Researcher: The surface this nanobody covers is mostly strands and loops, with a little helix at one edge, on a cAMP-binding protein from Rhodobacterales.

The target sequence: MAVFFNFKAGQTIYKASTMPDGAYIVHSGEVDLVSPGHMHLTTLHAGEIFGEIGQLLDERRTVNAIARTDCILTHVSSAVLTQKMEKVDPAIKGIIRALATRLTEANSTNEKIWSELQMYKSLT

The starting binder: QVQLVESGGGLVRTGGSLRLSCAASGSILSLNLVKWYRQAPGLQREWIATILPDGTTGYASSVEGRFTGSRENEETVYLYLNNLEPEDTAVYYCEVYDALTRKSYWGQGTQVTVSS

Computed backbone of the complex, before any changes:
């Protein structure tokens, strides 16, 4: 049985650098992922999972997750994610970890560029 | 092009049961979260059930314990309607949001009519 969590528009679901307790799936509504420096990264819709990277890499949350609209989420606990990953082919686990790492690096690079643009815009 | 087809509706008496089907070719149903809604005449569309890709289900309080969602195969999802009441009379829809294309797809609906 799925457990549903309600969030109001503008409410923080979790912050970057906090310890993960699993991942979330959007049931309804929209969720913004936002970099630690507050750059918008993407908007997630129903059926999309998020918060999985920190959990899969055994690391802290890499981004902020904020309800863009009123939304309902379902939570996938760390125990459930571990159990599901135990069934995955080791080569596929390696691919998943590589892709998660590259996405984290891409987000960091984008934020550095974005921050430089914000500083340049403030001088003009 | 994605087409969802609901079927299995009909006329039943109070206390009766029906099995609704939602079908689509390919993997769109198996890869994505599938939702069931209903809309009675003159009312807003109401969410009633959700089926996750792994088969985990969730229900609105109005139908919990009476309705059961399940996945039959990659191309078919069911909603079992049990212990039906006249207030369950509505057009029932399935919906899938395809995360790859970021588009919602709806079926045409199937009519359920519950008589006393």
């Amino acid at each position: 049985m799925a457990v549903f969590f309600n969030f109001k528009a503008g409410q923080t679901i979790y912050k970057a650098s906090t310890m993960p307790d699993g991942a979330y799936i959007v049931h309804s509504g929209e969720v913004d992922l936002v970099s630690p420096g507050h750059m918008h990264l993407t908007t997630l819709h129903a059926g999309e999972i998020f918060g999985e990277i920190g959990q899969l890499l055994d690391e802290r949350r890499t981004v902020n997750a904020i309800a863009r609209t009123d939304c309902i989420l379902t939570h996938v606990s760390s125990a459930v994610l571990t159990q599901k990953m135990e069934k995955v082919d080791p080569a596929i686990k390696g691919i998943i970890r590589a892709l998660a790492t590259r996405l984290t690096e891409a987000n960091s690079t984008n934020e550095k560029i974005w921050s430089e643009l914000q500083m340049y815009k403030s001088l003009t | 092009q994605v087409q969802l087809v609901e079927s299995g509706g009909g006329l039943v008496r109070t206390g009766g049961s029906l099995r609704l089907s939602c079908a689509a070719s390919g993997s769109i149903l198996s890869l994505n979260l599938v939702k069931w809604y209903r809309q009675a005449p003159g009312l807003q569309r109401e969410w009633i059930a959700t089926i996750l890709p792994d088969g985990t289900t969730g229900y609105a309080s109005s139908v919990e314990g009476r309705f059961t969602g399940s996945r039959e195969n990659e191309e078919t999802v069911y909603l079992y309607l049990n212990n039906l009441e006249p207030e369950d009379t509505a057009v029932y829809y399935c919906e899938v949001y395809d995360a790859l294309t970021r588009k919602s797809y709806w079926g045409q609906g199937t009519q359920v009519t519950v008589s006393s």

How do they meet?

Modeller: All structures and outcomes here are computed predictions, not measurements. Numbering is sequential along each chain, with no antibody scheme. The binder's Lys35, Thr50 and framework Trp47 surround target His27. CDR2 reaches the target's N-terminus, Thr74 and Lys84, while CDR3 lies along target Thr42 to Glu48.

Researcher: Is p.Leu33Met predicted to improve on the starting binder?

Modeller: Yes, and it becomes the running best. In CDR1, leucine touches target Gly47; methionine adds His27 and Ala46, probably through its longer, flexible chain. That apparently outweighs binder Ala99 losing target Glu48 and binder Arg102 losing its hydrogen bond to Thr42.

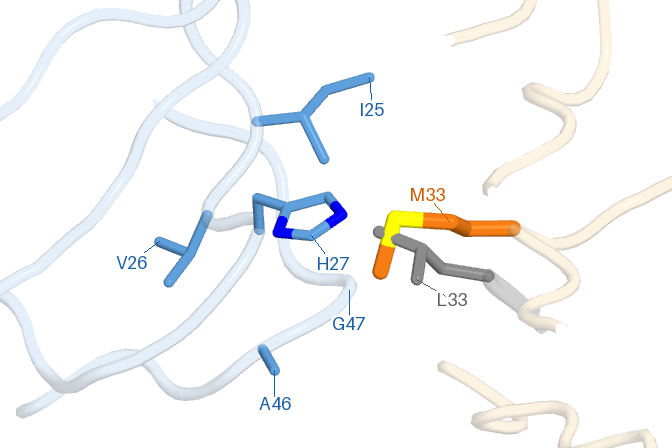
The p.Leu33Met swap near target His27, Ala46 and Gly47, with the old side chain gray, the new orange and target residues blue. Throughout, dashed lines are the polar contacts of just the one model drawn; some don't hold up in repeat predictions, and the text doesn't count them.

Researcher: Does p.Met33Ile + p.Tyr59Phe undermine the running best?

Modeller: Yes, severely, in the prediction. Branched isoleucine keeps only target Gly47, giving up methionine's reach. In CDR2, Tyr59 rests against target Met1, whereas phenylalanine just grazes Phe4. Either swap could contribute.

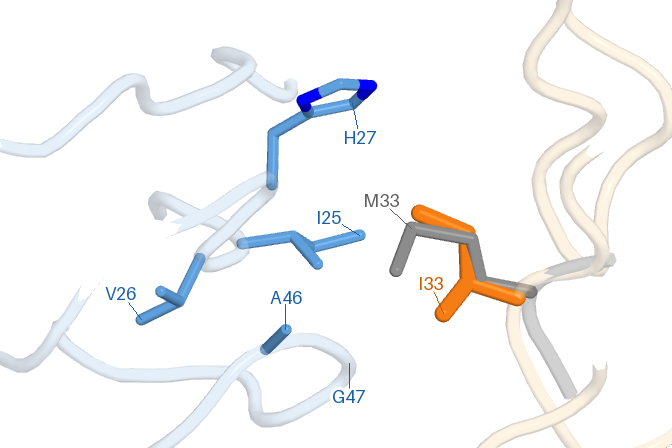
The p.Met33Ile swap beside target His27, Ala46 and Gly47.

Researcher: In which direction does p.Asp54Glu + p.Tyr59Leu push binding?

Modeller: Downward, the model says. Asp54 in CDR2 forms a salt bridge with target Lys84; glutamate, equally charged but longer, merely lies against it. Leu59 trades target Met1 for a brush with Phe4, and binder Met33 loses Gly47. The swaps' effects can't be separated.

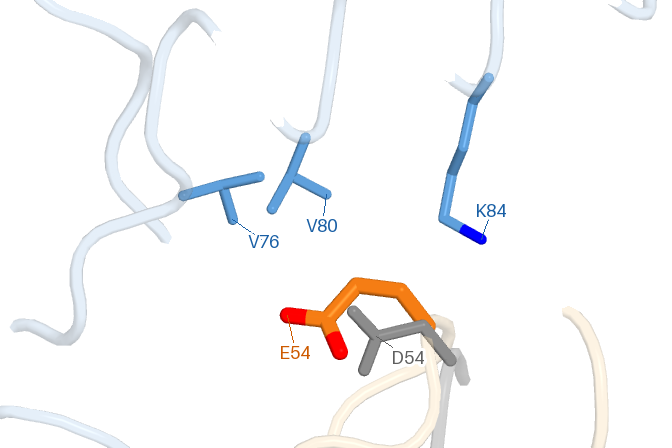
The p.Asp54Glu swap with target Val76, Val80 and Lys84.

Researcher: Would p.Thr50Ser be expected to raise or lower binding?

Modeller: Lower it, most likely. This CDR2 threonine both hydrogen-bonds to target His27 and presses against it. Serine keeps only the bond, suggesting that threonine's methyl group supplies useful packing.

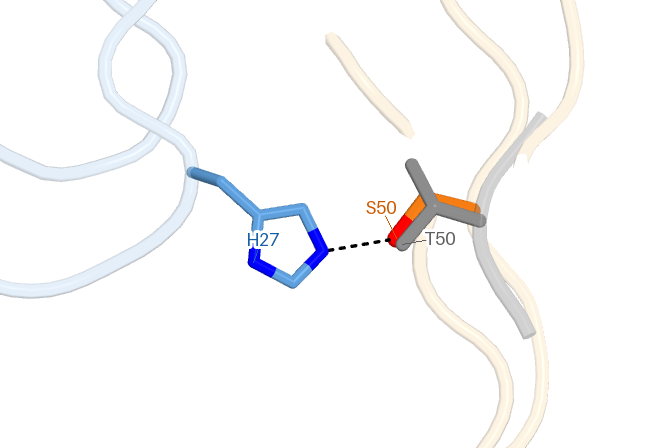
The p.Thr50Ser swap next to target His27.

Researcher: After p.Asp54Gln + p.Tyr97Trp, how well does this binder bind?

Modeller: Far less well, by prediction, with no reliable placement on the target. Glutamine removes the charge facing target Lys84. Tryptophan enlarges a CDR3 residue that lies over target Ala46, Gly47 and Glu48. Lost attraction, crowding or both could be responsible.

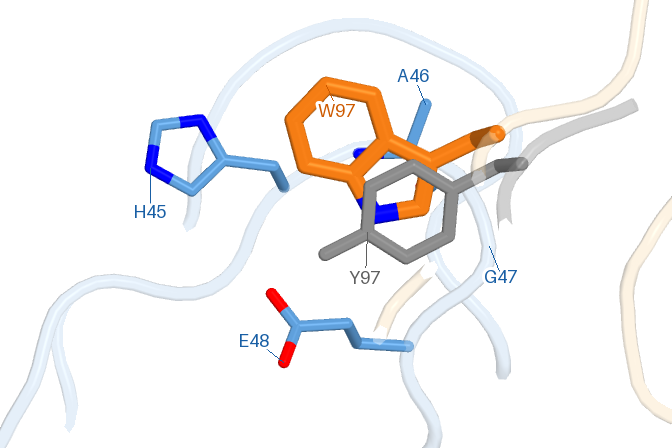
The p.Tyr97Trp swap by target His45, Ala46, Gly47 and Glu48.

Researcher: Would p.Thr57Val + p.Gly58Ser hurt the binder's grip?

Modeller: Yes, predicted binding falls sharply, and the docking becomes uncertain. In CDR2, Thr57 makes a backbone-to-backbone hydrogen bond with target Ala2, and Gly58 skims Ala2 and Phe4. Valine could in principle keep that bond, and serine might crowd the close approach, but neither swap is isolated.

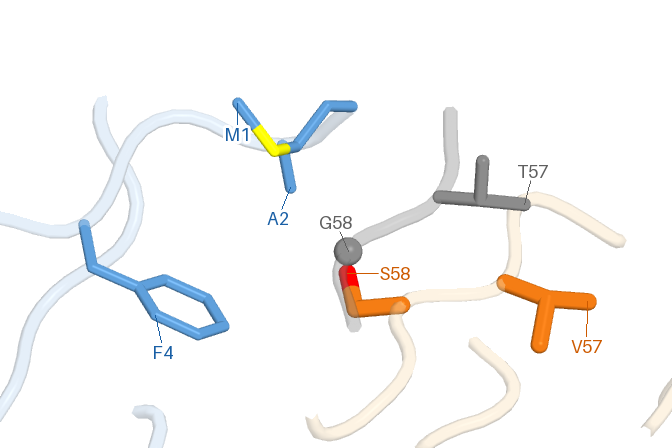
The p.Thr57Val and p.Gly58Ser swaps near target Met1, Ala2 and Phe4.

Researcher: Is p.Tyr97His predicted to improve on the running best?

Modeller: No, they are roughly equal, so tyrosine stays. The smaller ring keeps target Ala46 and lets go of Gly47 and Glu48, which suggests tyrosine's broader coverage contributes little.

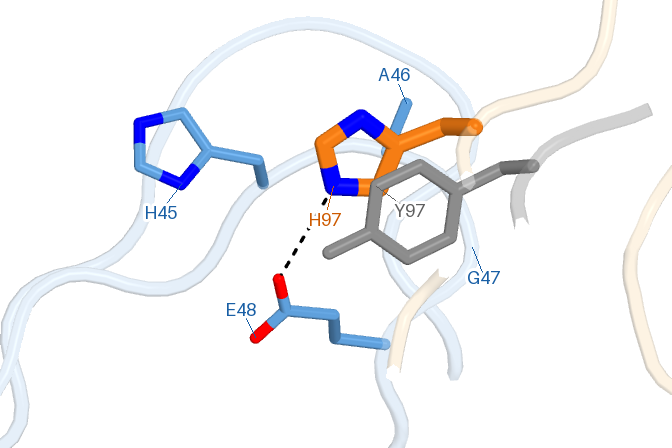
The p.Tyr97His swap alongside target His45, Ala46, Gly47 and Glu48.

Researcher: Does p.Leu52Phe + p.Ala99Thr undermine the running best?

Modeller: No, it is predicted to build on it, and both swaps carry forward. In CDR2, leucine contacts target Thr74, while phenylalanine's broad, nonpolar ring also covers Ala2 and Ile25. In CDR3, alanine has no consistent partner, while threonine settles against target Gly47 and Glu48. Both add packing, so neither gets sole credit.

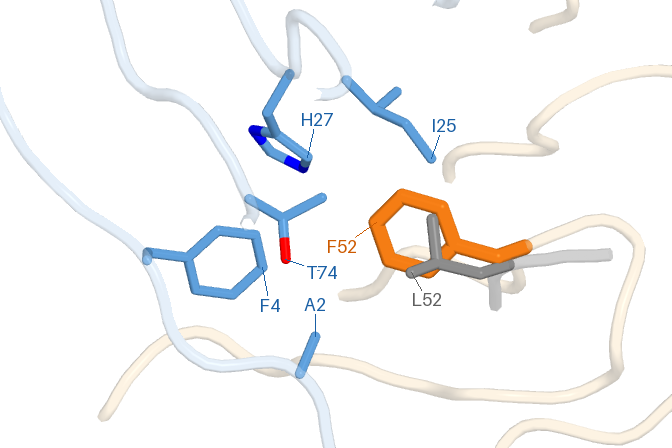
The p.Leu52Phe swap among target Ala2, Phe4, Ile25, His27 and Thr74.

Researcher: In which direction does p.Thr99His push binding?

Modeller: Steeply downward, in the model. Threonine's fit against target Gly47 and Glu48 gives way to glancing contact with Ala46 and Glu48; the ring may be too bulky here. Binder Phe52 gains target Phe4, and binder Arg102 packs against and hydrogen-bonds to His45, without compensating.

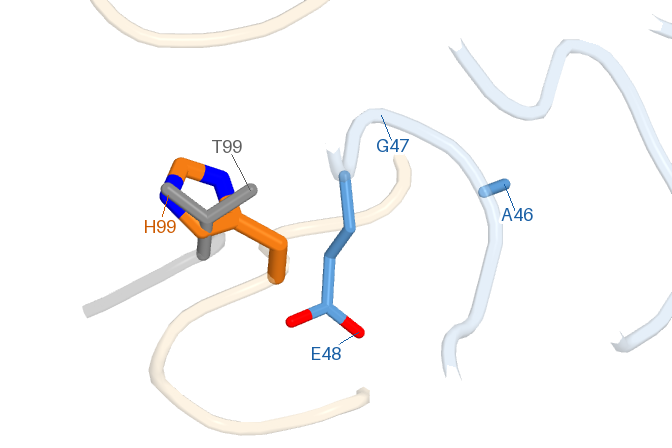
The p.Thr99His swap facing target Ala46, Gly47 and Glu48.

Researcher: Would p.Arg102Gly be expected to raise or lower binding?

Modeller: Lower it greatly, leaving no dependable model of the complex. This CDR3 arginine forms a salt bridge with target Glu48. Glycine removes the charge and may loosen the loop, so the pairing looks like an anchor.

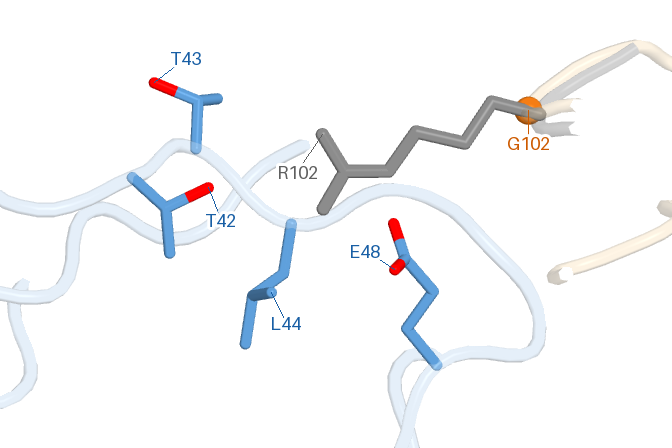
The p.Arg102Gly variant laid onto the earlier design's pose, with target Thr42, Thr43, Leu44 and Glu48.

Researcher: After p.Tyr59Glu, how well does this binder bind?

Modeller: About as well as before, by prediction, and tyrosine is retained. Its packing against target Met1 becomes a light touch on Met1 and Phe4. Such tolerance hints that the earlier paired losses owe more to Ile33 and Glu54 than to position 59.

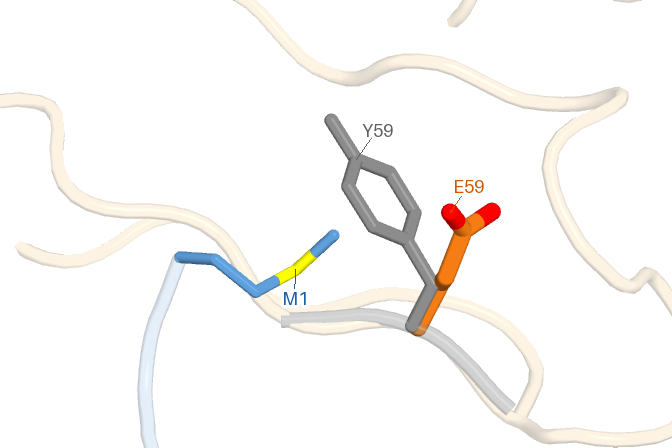
The p.Tyr59Glu swap close to target Met1.

Researcher: Would p.Lys35Ser + p.Asp54Leu hurt the binder's grip?

Modeller: Yes, it is expected to weaken it. Lys35 in CDR1 packs against target His27 and hydrogen-bonds to its backbone; short serine holds nothing steadily. Leu54 replaces the Lys84 salt bridge with nonpolar contact on target Val76. The binder shifts: its Phe52 leaves Ala2 for Phe4 and His27, and its Thr56 loses Met1 and Ala2. Either swap could drive this.

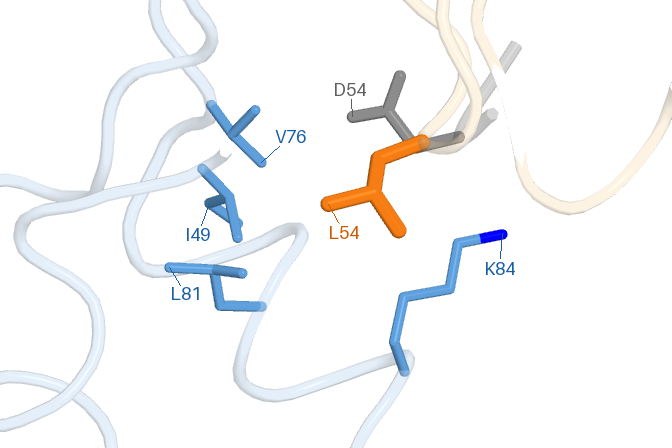
The p.Asp54Leu swap with target Val76, Leu81 and Lys84, the old binder laid onto the new pose.

Researcher: Is p.Asp54Glu + p.Thr99Tyr predicted to improve on the running best?

Modeller: No, it is a large step backward. Glutamate loses the salt bridge and scarcely reaches target Lys84. Tyrosine abandons target Gly47 and Glu48 and only grazes Ala46, resembling histidine there, though both swaps may matter. Binder Phe52 picks up target Phe4 without rescuing the variant.

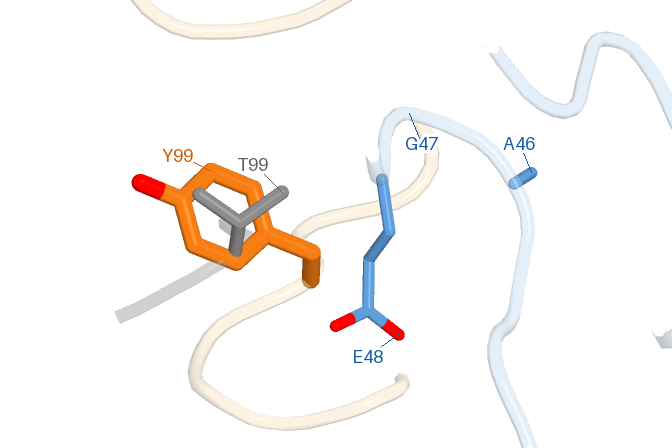
The p.Thr99Tyr swap near target Ala46, Gly47 and Glu48.

Researcher: Does p.Lys35Leu + p.Gly58Phe undermine the running best?

Modeller: Yes, heavily: the prediction finds no trustworthy binding arrangement. Leucine's side chain cannot donate lysine's hydrogen bond to target His27, and phenylalanine puts a large ring where glycine passes target Ala2 and Phe4. Both are plausible causes.

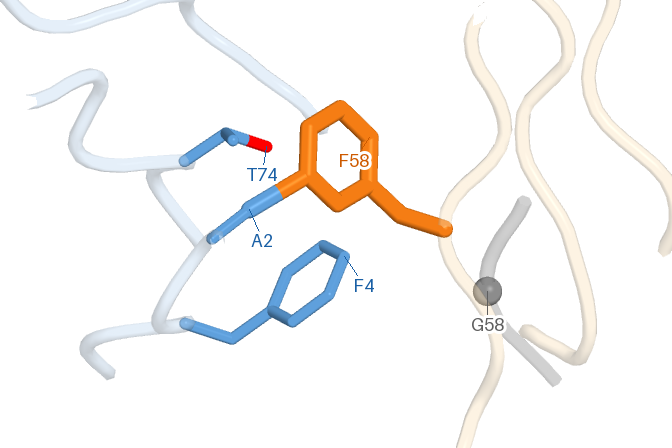
The p.Gly58Phe swap with target Ala2, Phe4 and Thr74.

Researcher: In which direction does p.Lys35Gly push binding?

Modeller: Far downward in the model, with the binder's position unresolved. This swap alone removes the long chain that lies against target His27 and the amino group that reaches its backbone, supporting a central role for lysine.

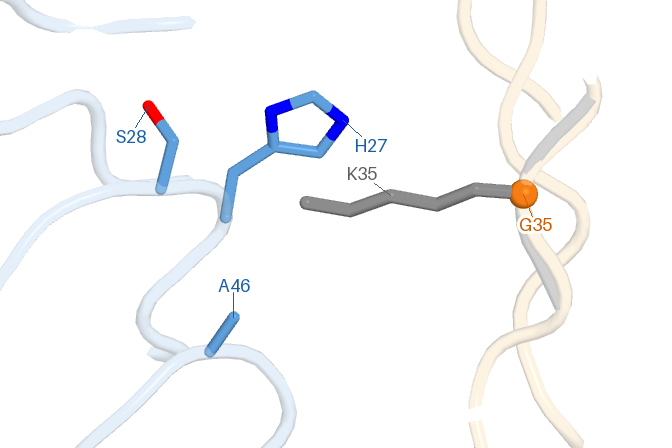
The p.Lys35Gly variant laid onto the earlier design's pose, with target His27, Ser28 and Ala46.

Researcher: Would p.Tyr97Pro be expected to raise or lower binding?

Modeller: Raise it, most likely, and it becomes the running best. Tyrosine now contacts target His45, Ala46 and Glu48, while proline keeps only Ala46, so the contacts don't explain the gain. Histidine also shrinks this footprint without improving anything; perhaps proline helps by stiffening CDR3.

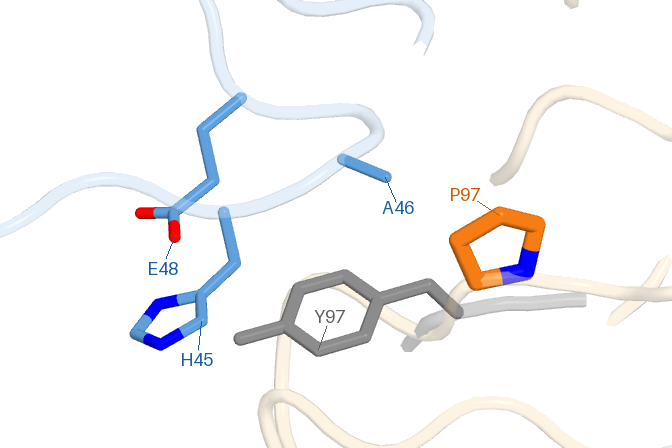
The p.Tyr97Pro swap beside target His45, Ala46 and Glu48.

Researcher: Which design is best overall?

Modeller: The one carrying p.Leu33Met + p.Leu52Phe + p.Tyr97Pro + p.Ala99Thr. It is predicted to bind far better than the start, with a confidently modelled interface.

Its sequence: QVQLVESGGGLVRTGGSLRLSCAASGSILSLNMVKWYRQAPGLQREWIATIFPDGTTGYASSVEGRFTGSRENEETVYLYLNNLEPEDTAVYYCEVPDTLTRKSYWGQGTQVTVSS

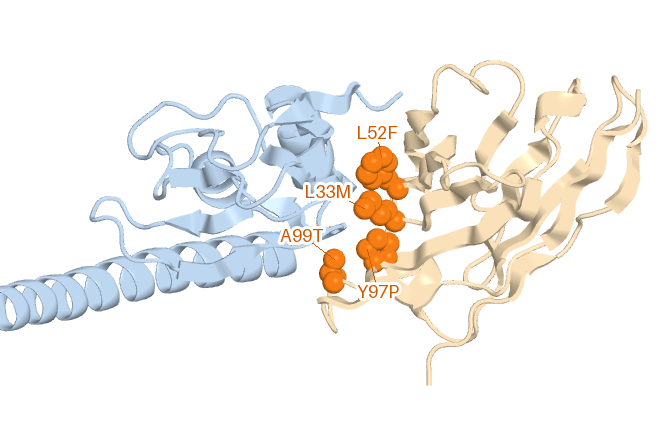
The whole final complex, target pale blue and binder pale orange, with side chains that differ from the start as orange spheres.

Researcher: What does this target want from a binder?

Modeller: The predictions favor enclosing target His27 with a long hydrogen-bond donor, Lys35, a hydroxyl plus methyl, Thr50, and flexible Met33, with Trp47 alongside. They favor opposite charges at the flanks: Arg102 for target Glu48 and, judging only from paired swaps, short Asp54 for target Lys84. Aromatic Phe52 over target Ala2, Ile25 and Thr74 and compact Thr99 against Gly47 and Glu48 are favored as a pair. Proline suits binder position 97, and position 59 appears tolerant. The predictions argue against shortening Lys35, Thr50 or Arg102, against aromatic rings at 99 and, less certainly, against disturbing Thr57 and Gly58 where the binder's backbone meets the target's N-terminus.